# Tuning a nanobody against a GIY-YIG nuclease

The target, a GIY-YIG nuclease family protein from Mycolicibacterium: MKWEQFTTLEAAAKFAPTSPGVYAIGTVSRLHGLPISTSWAYIGMAKNLRQRIAQHLPNSEFNKMLRAWIHANHAVVEIWTKKLTSADEADALETLMIGELNPIFNTMKRTNLGKKDDNEQS

The starting nanobody (VHH): QVQLVESGGGSVQAGGSLRLSCAASGVIDSIGLLGWFRQAPGKQREFVAAIIIPIGSTYYADSVKGRFTITRDNAKNTMYLQMDSLKPEDTAVYYCNAISLFFIIFPQGYWGQGTQVTVSS

The target site combined a helical stretch, Asp88 to Leu101, with strand residues including Pro35, Ile36, Trp40 and Trp80, and loop residues such as Trp3 and Leu113. All structures and outcomes here were computed, not measured. Numbering runs sequentially along each chain, not by an antibody scheme. Every change was to the binder, and each mutant was compared with the best design so far, called the reference.

## 1. p.Ile55Gln/p.Asn97Trp/p.Leu101Ile

The p.Ile55Gln/p.Asn97Trp/p.Leu101Ile mutant was a poorer predicted binder than the start. Neither could be placed reliably on the target, so contacts could not explain the effect of these CDR2 and CDR3 changes.

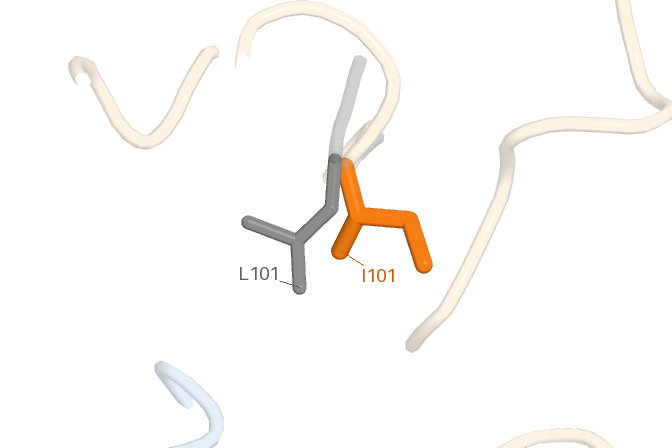
Binder p.Leu101Ile (old side chain gray, new orange), with the old binder overlaid on the new pose and no target residue (otherwise blue) near enough to draw. The close-ups each come from a single predicted structure, whose polar contacts are dashed; the description keeps to bonds found in a majority of the models.

## 2. p.Ser57Met/p.Ile105Arg/p.Gly109Tyr

Predicted affinity decreased with p.Ser57Met/p.Ile105Arg/p.Gly109Tyr. CDR2 and CDR3 gained bulk, and CDR3 a positive charge, but no dependable binding geometry emerged to interpret. The start remained the reference.

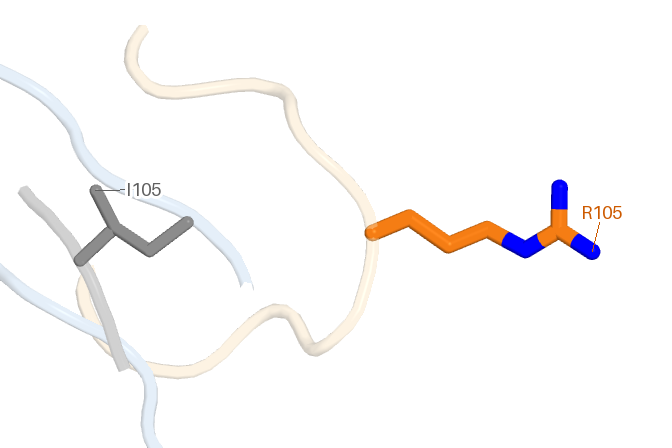
Binder p.Ile105Arg, with the old binder overlaid on the new pose and no target residue in range.

## 3. p.Thr58Leu/p.Leu101Phe/p.Pro107Phe

The combination p.Thr58Leu/p.Leu101Phe/p.Pro107Phe was predicted to stabilize the complex greatly and became the reference. A credible interface appeared: in CDR3, Phe101 lay against target Glu100 and Leu101, and Phe107 against target Leu96, Met97 and Glu100. Leu58 in CDR2 made no consistent contact. The rings plausibly covered exposed nonpolar helix surface, and losing proline may have freed the loop, but no change was tested alone.

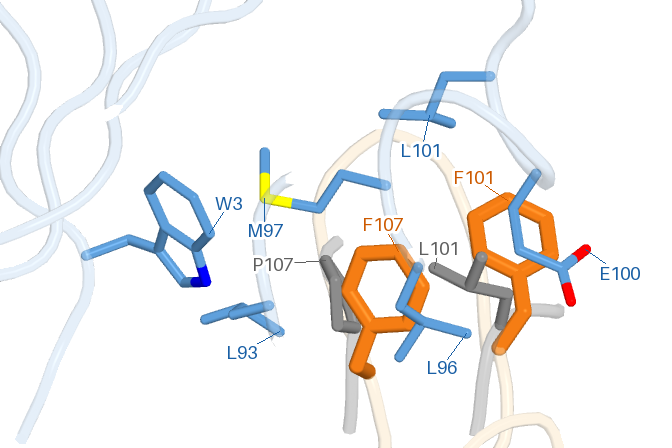
Binder p.Pro107Phe/p.Leu101Phe with target Trp3, Leu93, Leu96, Met97, Glu100 and Leu101.

## 4. p.Tyr59Ser/p.Phe101Asn/p.Ile105Val

Together, p.Tyr59Ser/p.Phe101Asn/p.Ile105Val were predicted to be severely damaging, and the binder's placement became uncertain. In the reference, Tyr59 of CDR2 rested on target Asp91, Ala92 and Thr95, hydrogen-bonding to Thr95, while Ile105 of CDR3 met target Trp3, Trp40, Trp80 and Met97. Shrinking both along with Phe101 probably removed too much contact surface.

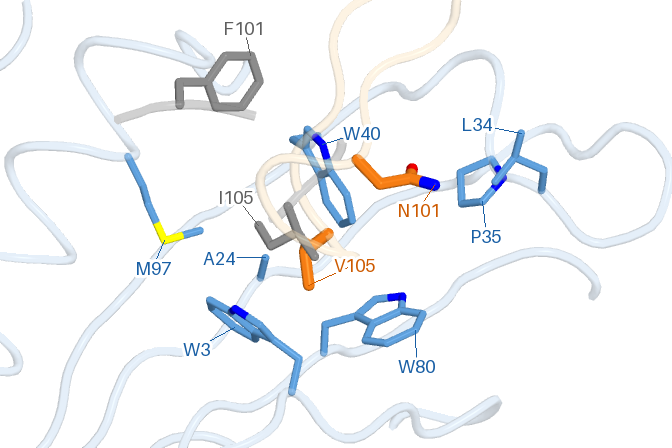
Binder p.Ile105Val/p.Phe101Asn with target residues including Trp3, Trp40, Trp80 and Met97.

## 5. p.Leu58His/p.Ile105Phe

Predicted affinity increased with p.Leu58His/p.Ile105Phe, and both changes were carried forward. Binder Phe105 kept isoleucine's partners and added target Ala24 and Leu101, and binder Phe107 also reached Leu101. His58, like the leucine before it, had no lasting contact. A hydrophobic ring seems suited to the target's tryptophan cluster, although the gain could not be assigned to either change.

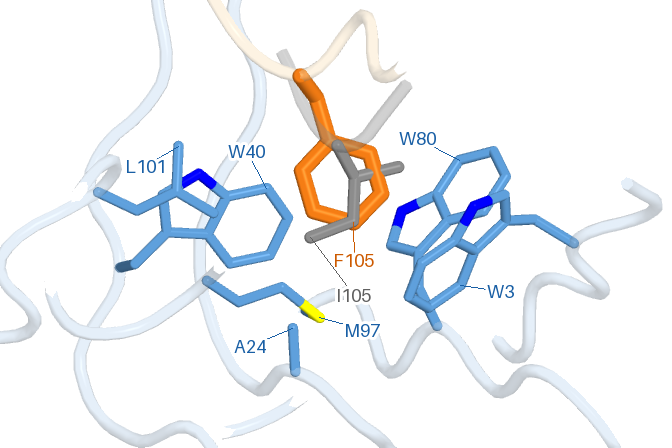
Binder p.Ile105Phe with target Trp3, Ala24, Trp40, Trp80, Met97 and Leu101.

## 6. p.Gly32Arg/p.Ile99Trp/p.Phe101Gln

The p.Gly32Arg/p.Ile99Trp/p.Phe101Gln mutant was a far poorer predicted binder, with no trustworthy pose. Gly32 in CDR1 had grazed target Leu96 and Glu100, and Ile99 in CDR3 had leaned on Leu96. Large replacements may have crowded the helix, while glutamine gave up the ring of binder Phe101.

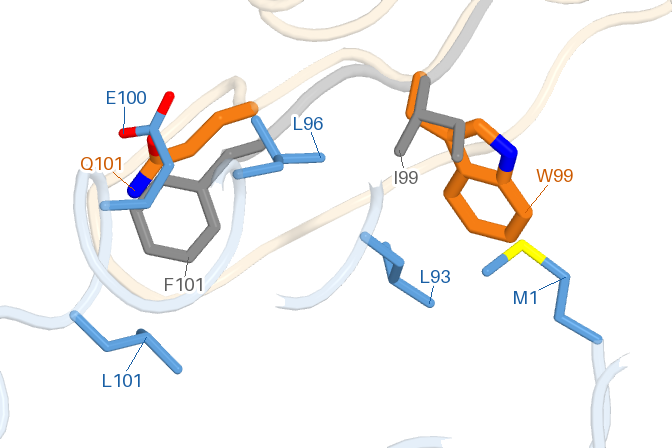
Binder p.Ile99Trp/p.Phe101Gln, overlaid on the earlier pose, with target Met1, Leu93, Leu96, Glu100 and Leu101.

## 7. p.Ile55Lys/p.Tyr59Ile

The CDR2 pair p.Ile55Lys/p.Tyr59Ile was predicted to destabilize the complex greatly, leaving its geometry unresolved. Binder Ile55 had only brushed target Thr95, whereas Tyr59 had hydrogen-bonded to it. Isoleucine offers neither tyrosine's hydroxyl nor its flat ring, a likely cost, though the new lysine charge may also have mattered.

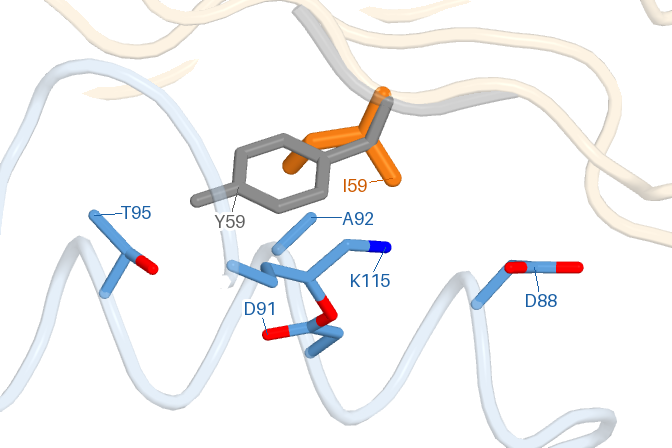
Binder p.Tyr59Ile, overlaid on the earlier pose, with target Asp88, Asp91, Ala92, Thr95 and Lys115.

## 8. p.Ile104Gly

By itself, p.Ile104Gly was predicted to be strongly deleterious. Ile104 in CDR3 had nestled against target Pro35 and Ile36. Glycine merely skimmed target Leu101, and neighbouring binder Phe105 lost target Trp80. This suggests that isoleucine both covered the nonpolar strand residues and steadied the loop, which flexible glycine could not do.

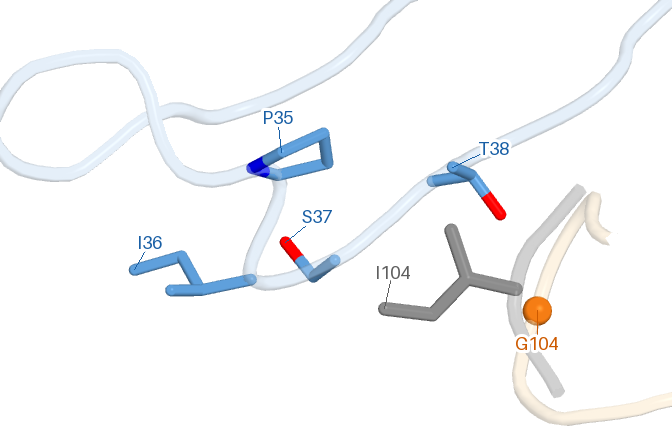
Binder p.Ile104Gly with target Pro35, Ile36, Ser37 and Thr38.

## 9. p.Phe102Ile/p.Ile104Gly/p.Phe105Leu

Predicted affinity fell sharply with p.Phe102Ile/p.Ile104Gly/p.Phe105Leu. This CDR3 mutant could not be positioned with confidence. Binder Phe102 had lacked a regular partner, while Phe105 had sat among the target's tryptophans. The glycine change, harmful alone, could have accounted for the drop, so little could be inferred about the other two.

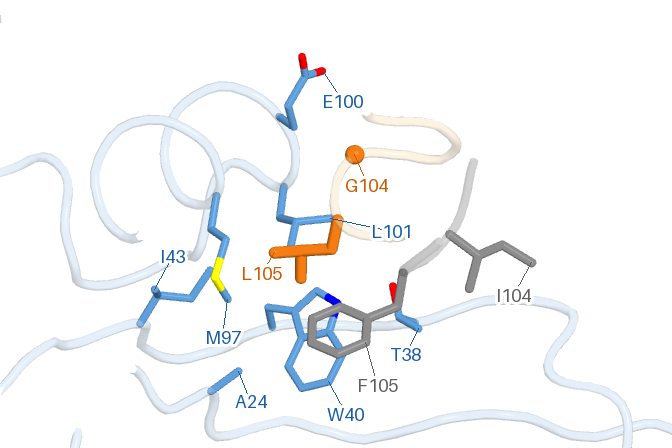
Binder p.Phe105Leu/p.Ile104Gly, overlaid on the earlier pose, with target residues including Thr38, Trp40, Met97 and Leu101.

## 10. p.Ala50Met/p.Phe101Arg

The changes p.Ala50Met/p.Phe101Arg were predicted to be highly damaging, and no reliable pose remained. Ala50 in CDR2 had lightly touched target Ala92, perhaps leaving little room for methionine. Arginine might in principle pair with target Glu100, but nothing here suggested that it could replace the phenylalanine ring.

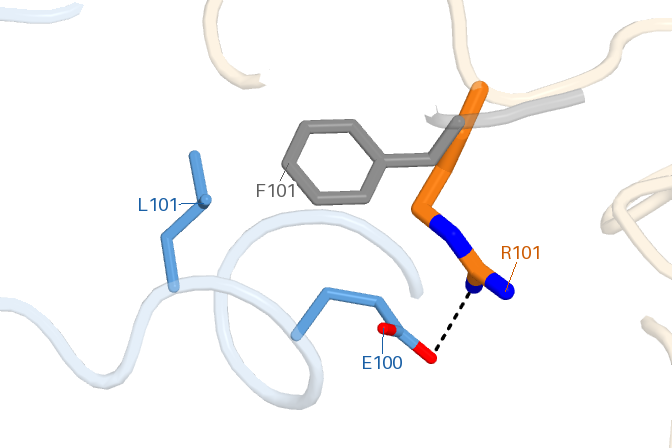
Binder p.Phe101Arg with target Glu100 and Leu101.

## 11. p.Phe105Leu

Alone, p.Phe105Leu was predicted to be beneficial, and this mutant became the reference. Binder Leu105 kept target Trp3, Trp40 and Trp80 but gave up Ala24, Met97 and Leu101. Those losses do not explain an improvement. Leucine may simply have fitted the tryptophans more comfortably, a reminder that touching more residues need not raise predicted affinity.

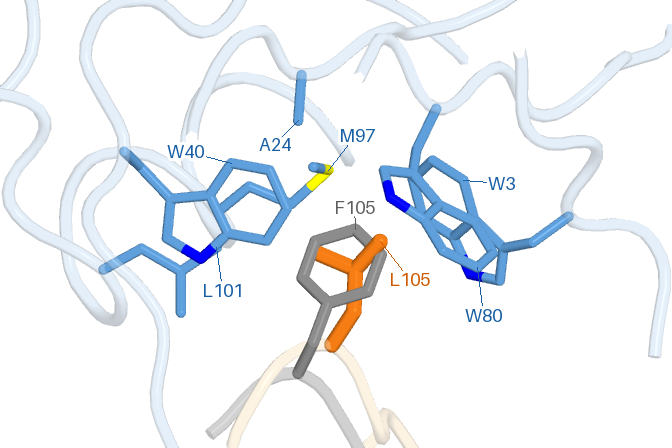
Binder p.Phe105Leu with target Trp3, Ala24, Trp40, Trp80, Met97 and Leu101.

## 12. p.Ser57Ile/p.Tyr59Leu/p.Ile104Val

With p.Ser57Ile/p.Tyr59Leu/p.Ile104Val, the nanobody was a much poorer predicted binder and lacked a settled placement. Binder Ser57 had just reached target Asn112, and Ile104 had spanned target Pro35, Ile36 and Thr38. Leucine cannot reproduce the Tyr59 side-chain hydrogen bond, and valine is shorter than isoleucine, so separate anchors may have weakened together.

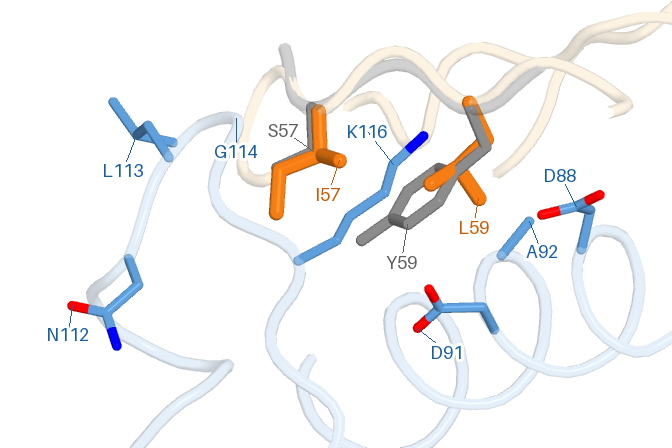
Binder p.Tyr59Leu/p.Ser57Ile, overlaid on the earlier pose, with target residues including Asp91, Ala92, Asn112 and Leu113.

## 13. p.Ile104Pro

The single change p.Ile104Pro was predicted to destabilize the complex markedly. Proline retained target Pro35 but lost Ile36 and Thr38. Binder Phe103 picked up target Pro35, Ile36 and Ser37, while Leu33 in CDR1 lost target Leu96. Proline's constrained backbone probably rearranged the loop, and the new contacts did not compensate.

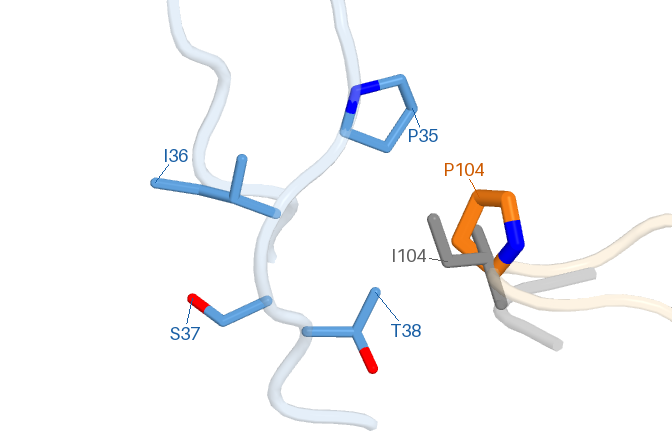
Binder p.Ile104Pro with target Pro35, Ile36, Ser37 and Thr38.

## 14. p.Ala50Phe/p.Tyr59Asn/p.Phe101Lys

A large decrease in predicted affinity followed p.Ala50Phe/p.Tyr59Asn/p.Phe101Lys, and the binding geometry became unclear. The helix-facing rings of binder Tyr59 and Phe101 gave way to polar or charged groups, while a bulky ring replaced the alanine near target Ala92. Lost packing, crowding or both could have been responsible.

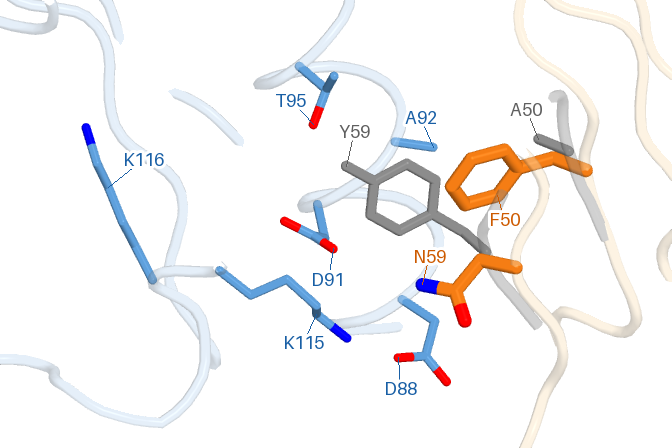
Binder p.Tyr59Asn/p.Ala50Phe with target Asp88, Asp91, Ala92, Thr95, Lys115 and Lys116.

## 15. p.Ile99Leu/p.Ile104Gly

The pair p.Ile99Leu/p.Ile104Gly was predicted to be very deleterious. Binder Leu99 preserved the contact with target Leu96, but Gly104 traded target Pro35, Ile36 and Thr38 for a glancing approach to target Leu101, which binder Phe107 no longer reached. Given mutant 8, glycine was the likelier cause.

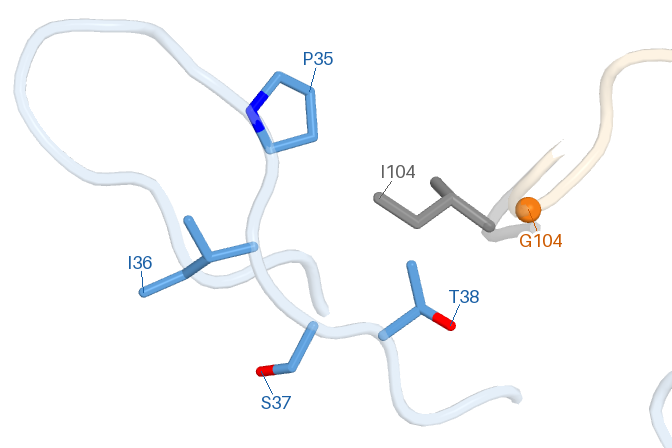
Binder p.Ile104Gly with target Pro35, Ile36, Ser37 and Thr38.

## 16. p.Ile55Phe/p.Phe101Ile/p.Leu105Ile

The p.Ile55Phe/p.Phe101Ile/p.Leu105Ile mutant was a far poorer predicted binder. Its Phe55 kept target Leu113 and added Gly99, while its Ile101 kept target Glu100 but exchanged Leu101 for Leu96. Binder Ile105 ceded target Trp3 to binder Phe106. Nearby, binder Ile104 lost target Ile36, and binder Phe107 lost target Leu96 and Glu100. Every replacement was hydrophobic, so shape apparently mattered too.

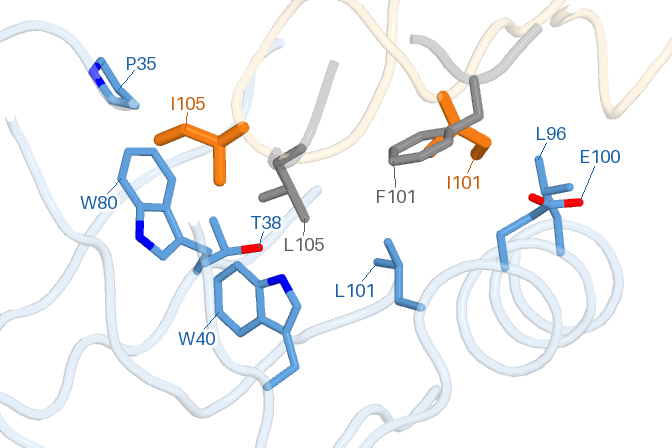
Binder p.Leu105Ile/p.Phe101Ile with target residues including Trp40, Trp80, Leu96, Glu100 and Leu101.

## 17. p.Ile55Val/p.Gly56Ser

Predicted affinity decreased steeply with p.Ile55Val/p.Gly56Ser, and no convincing pose was found. Binder Ile55 had rested against target Leu113, while Gly56 had no persistent contact. Valine may have fallen short, or the CDR2 turn may have needed glycine's backbone freedom; the contacts alone did not explain so large an effect.

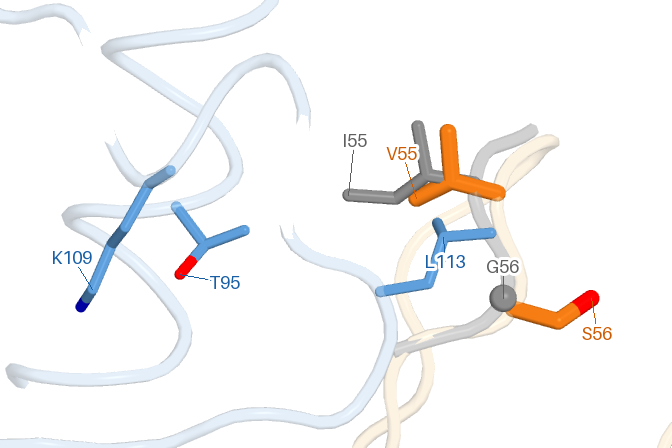
Binder p.Ile55Val/p.Gly56Ser, overlaid on the earlier pose, with target Thr95, Lys109 and Leu113.

## What this target wants from a binder

The best design was mutant 11, a far better predicted binder than the start, with a confidently modelled interface. Its net changes were p.Thr58His/p.Leu101Phe/p.Ile105Leu/p.Pro107Phe.

Its sequence: QVQLVESGGGSVQAGGSLRLSCAASGVIDSIGLLGWFRQAPGKQREFVAAIIIPIGSHYYADSVKGRFTITRDNAKNTMYLQMDSLKPEDTAVYYCNAISFFFILFFQGYWGQGTQVTVSS

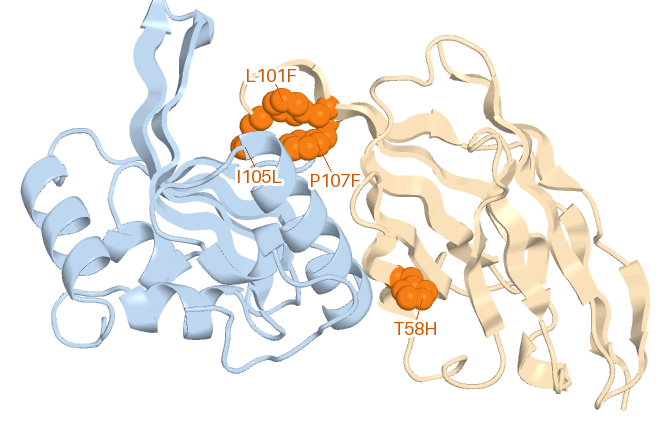
The whole final complex, with the target pale blue, the binder pale orange and side chains differing from the start as orange spheres.

The predictions favored a hydrophobic CDR3 with particular shapes: phenylalanines at 101 and 107 against the target helix from Leu96 to Leu101, isoleucine at 104 on target Pro35, Ile36 and Thr38, and leucine rather than phenylalanine at 105 among the target's tryptophans. Only positions 104 and 105 were tested singly.

In CDR2, they favored keeping Tyr59, with its ring and hydrogen bond to target Thr95, a small Ala50, and Ile55 followed by Gly56. Binder Leu33, Phe37, Phe47, Ile52 and Asp62 also met the helix but were never varied; Asp62 made a backbone hydrogen bond to target Asp88 despite their like charges.

The clearest things to avoid were glycine and proline at binder position 104. Every mutant that replaced Tyr59 or Phe101, or added bulk at binder positions 32, 50 or 99, also had much lower predicted affinity, though always alongside other changes.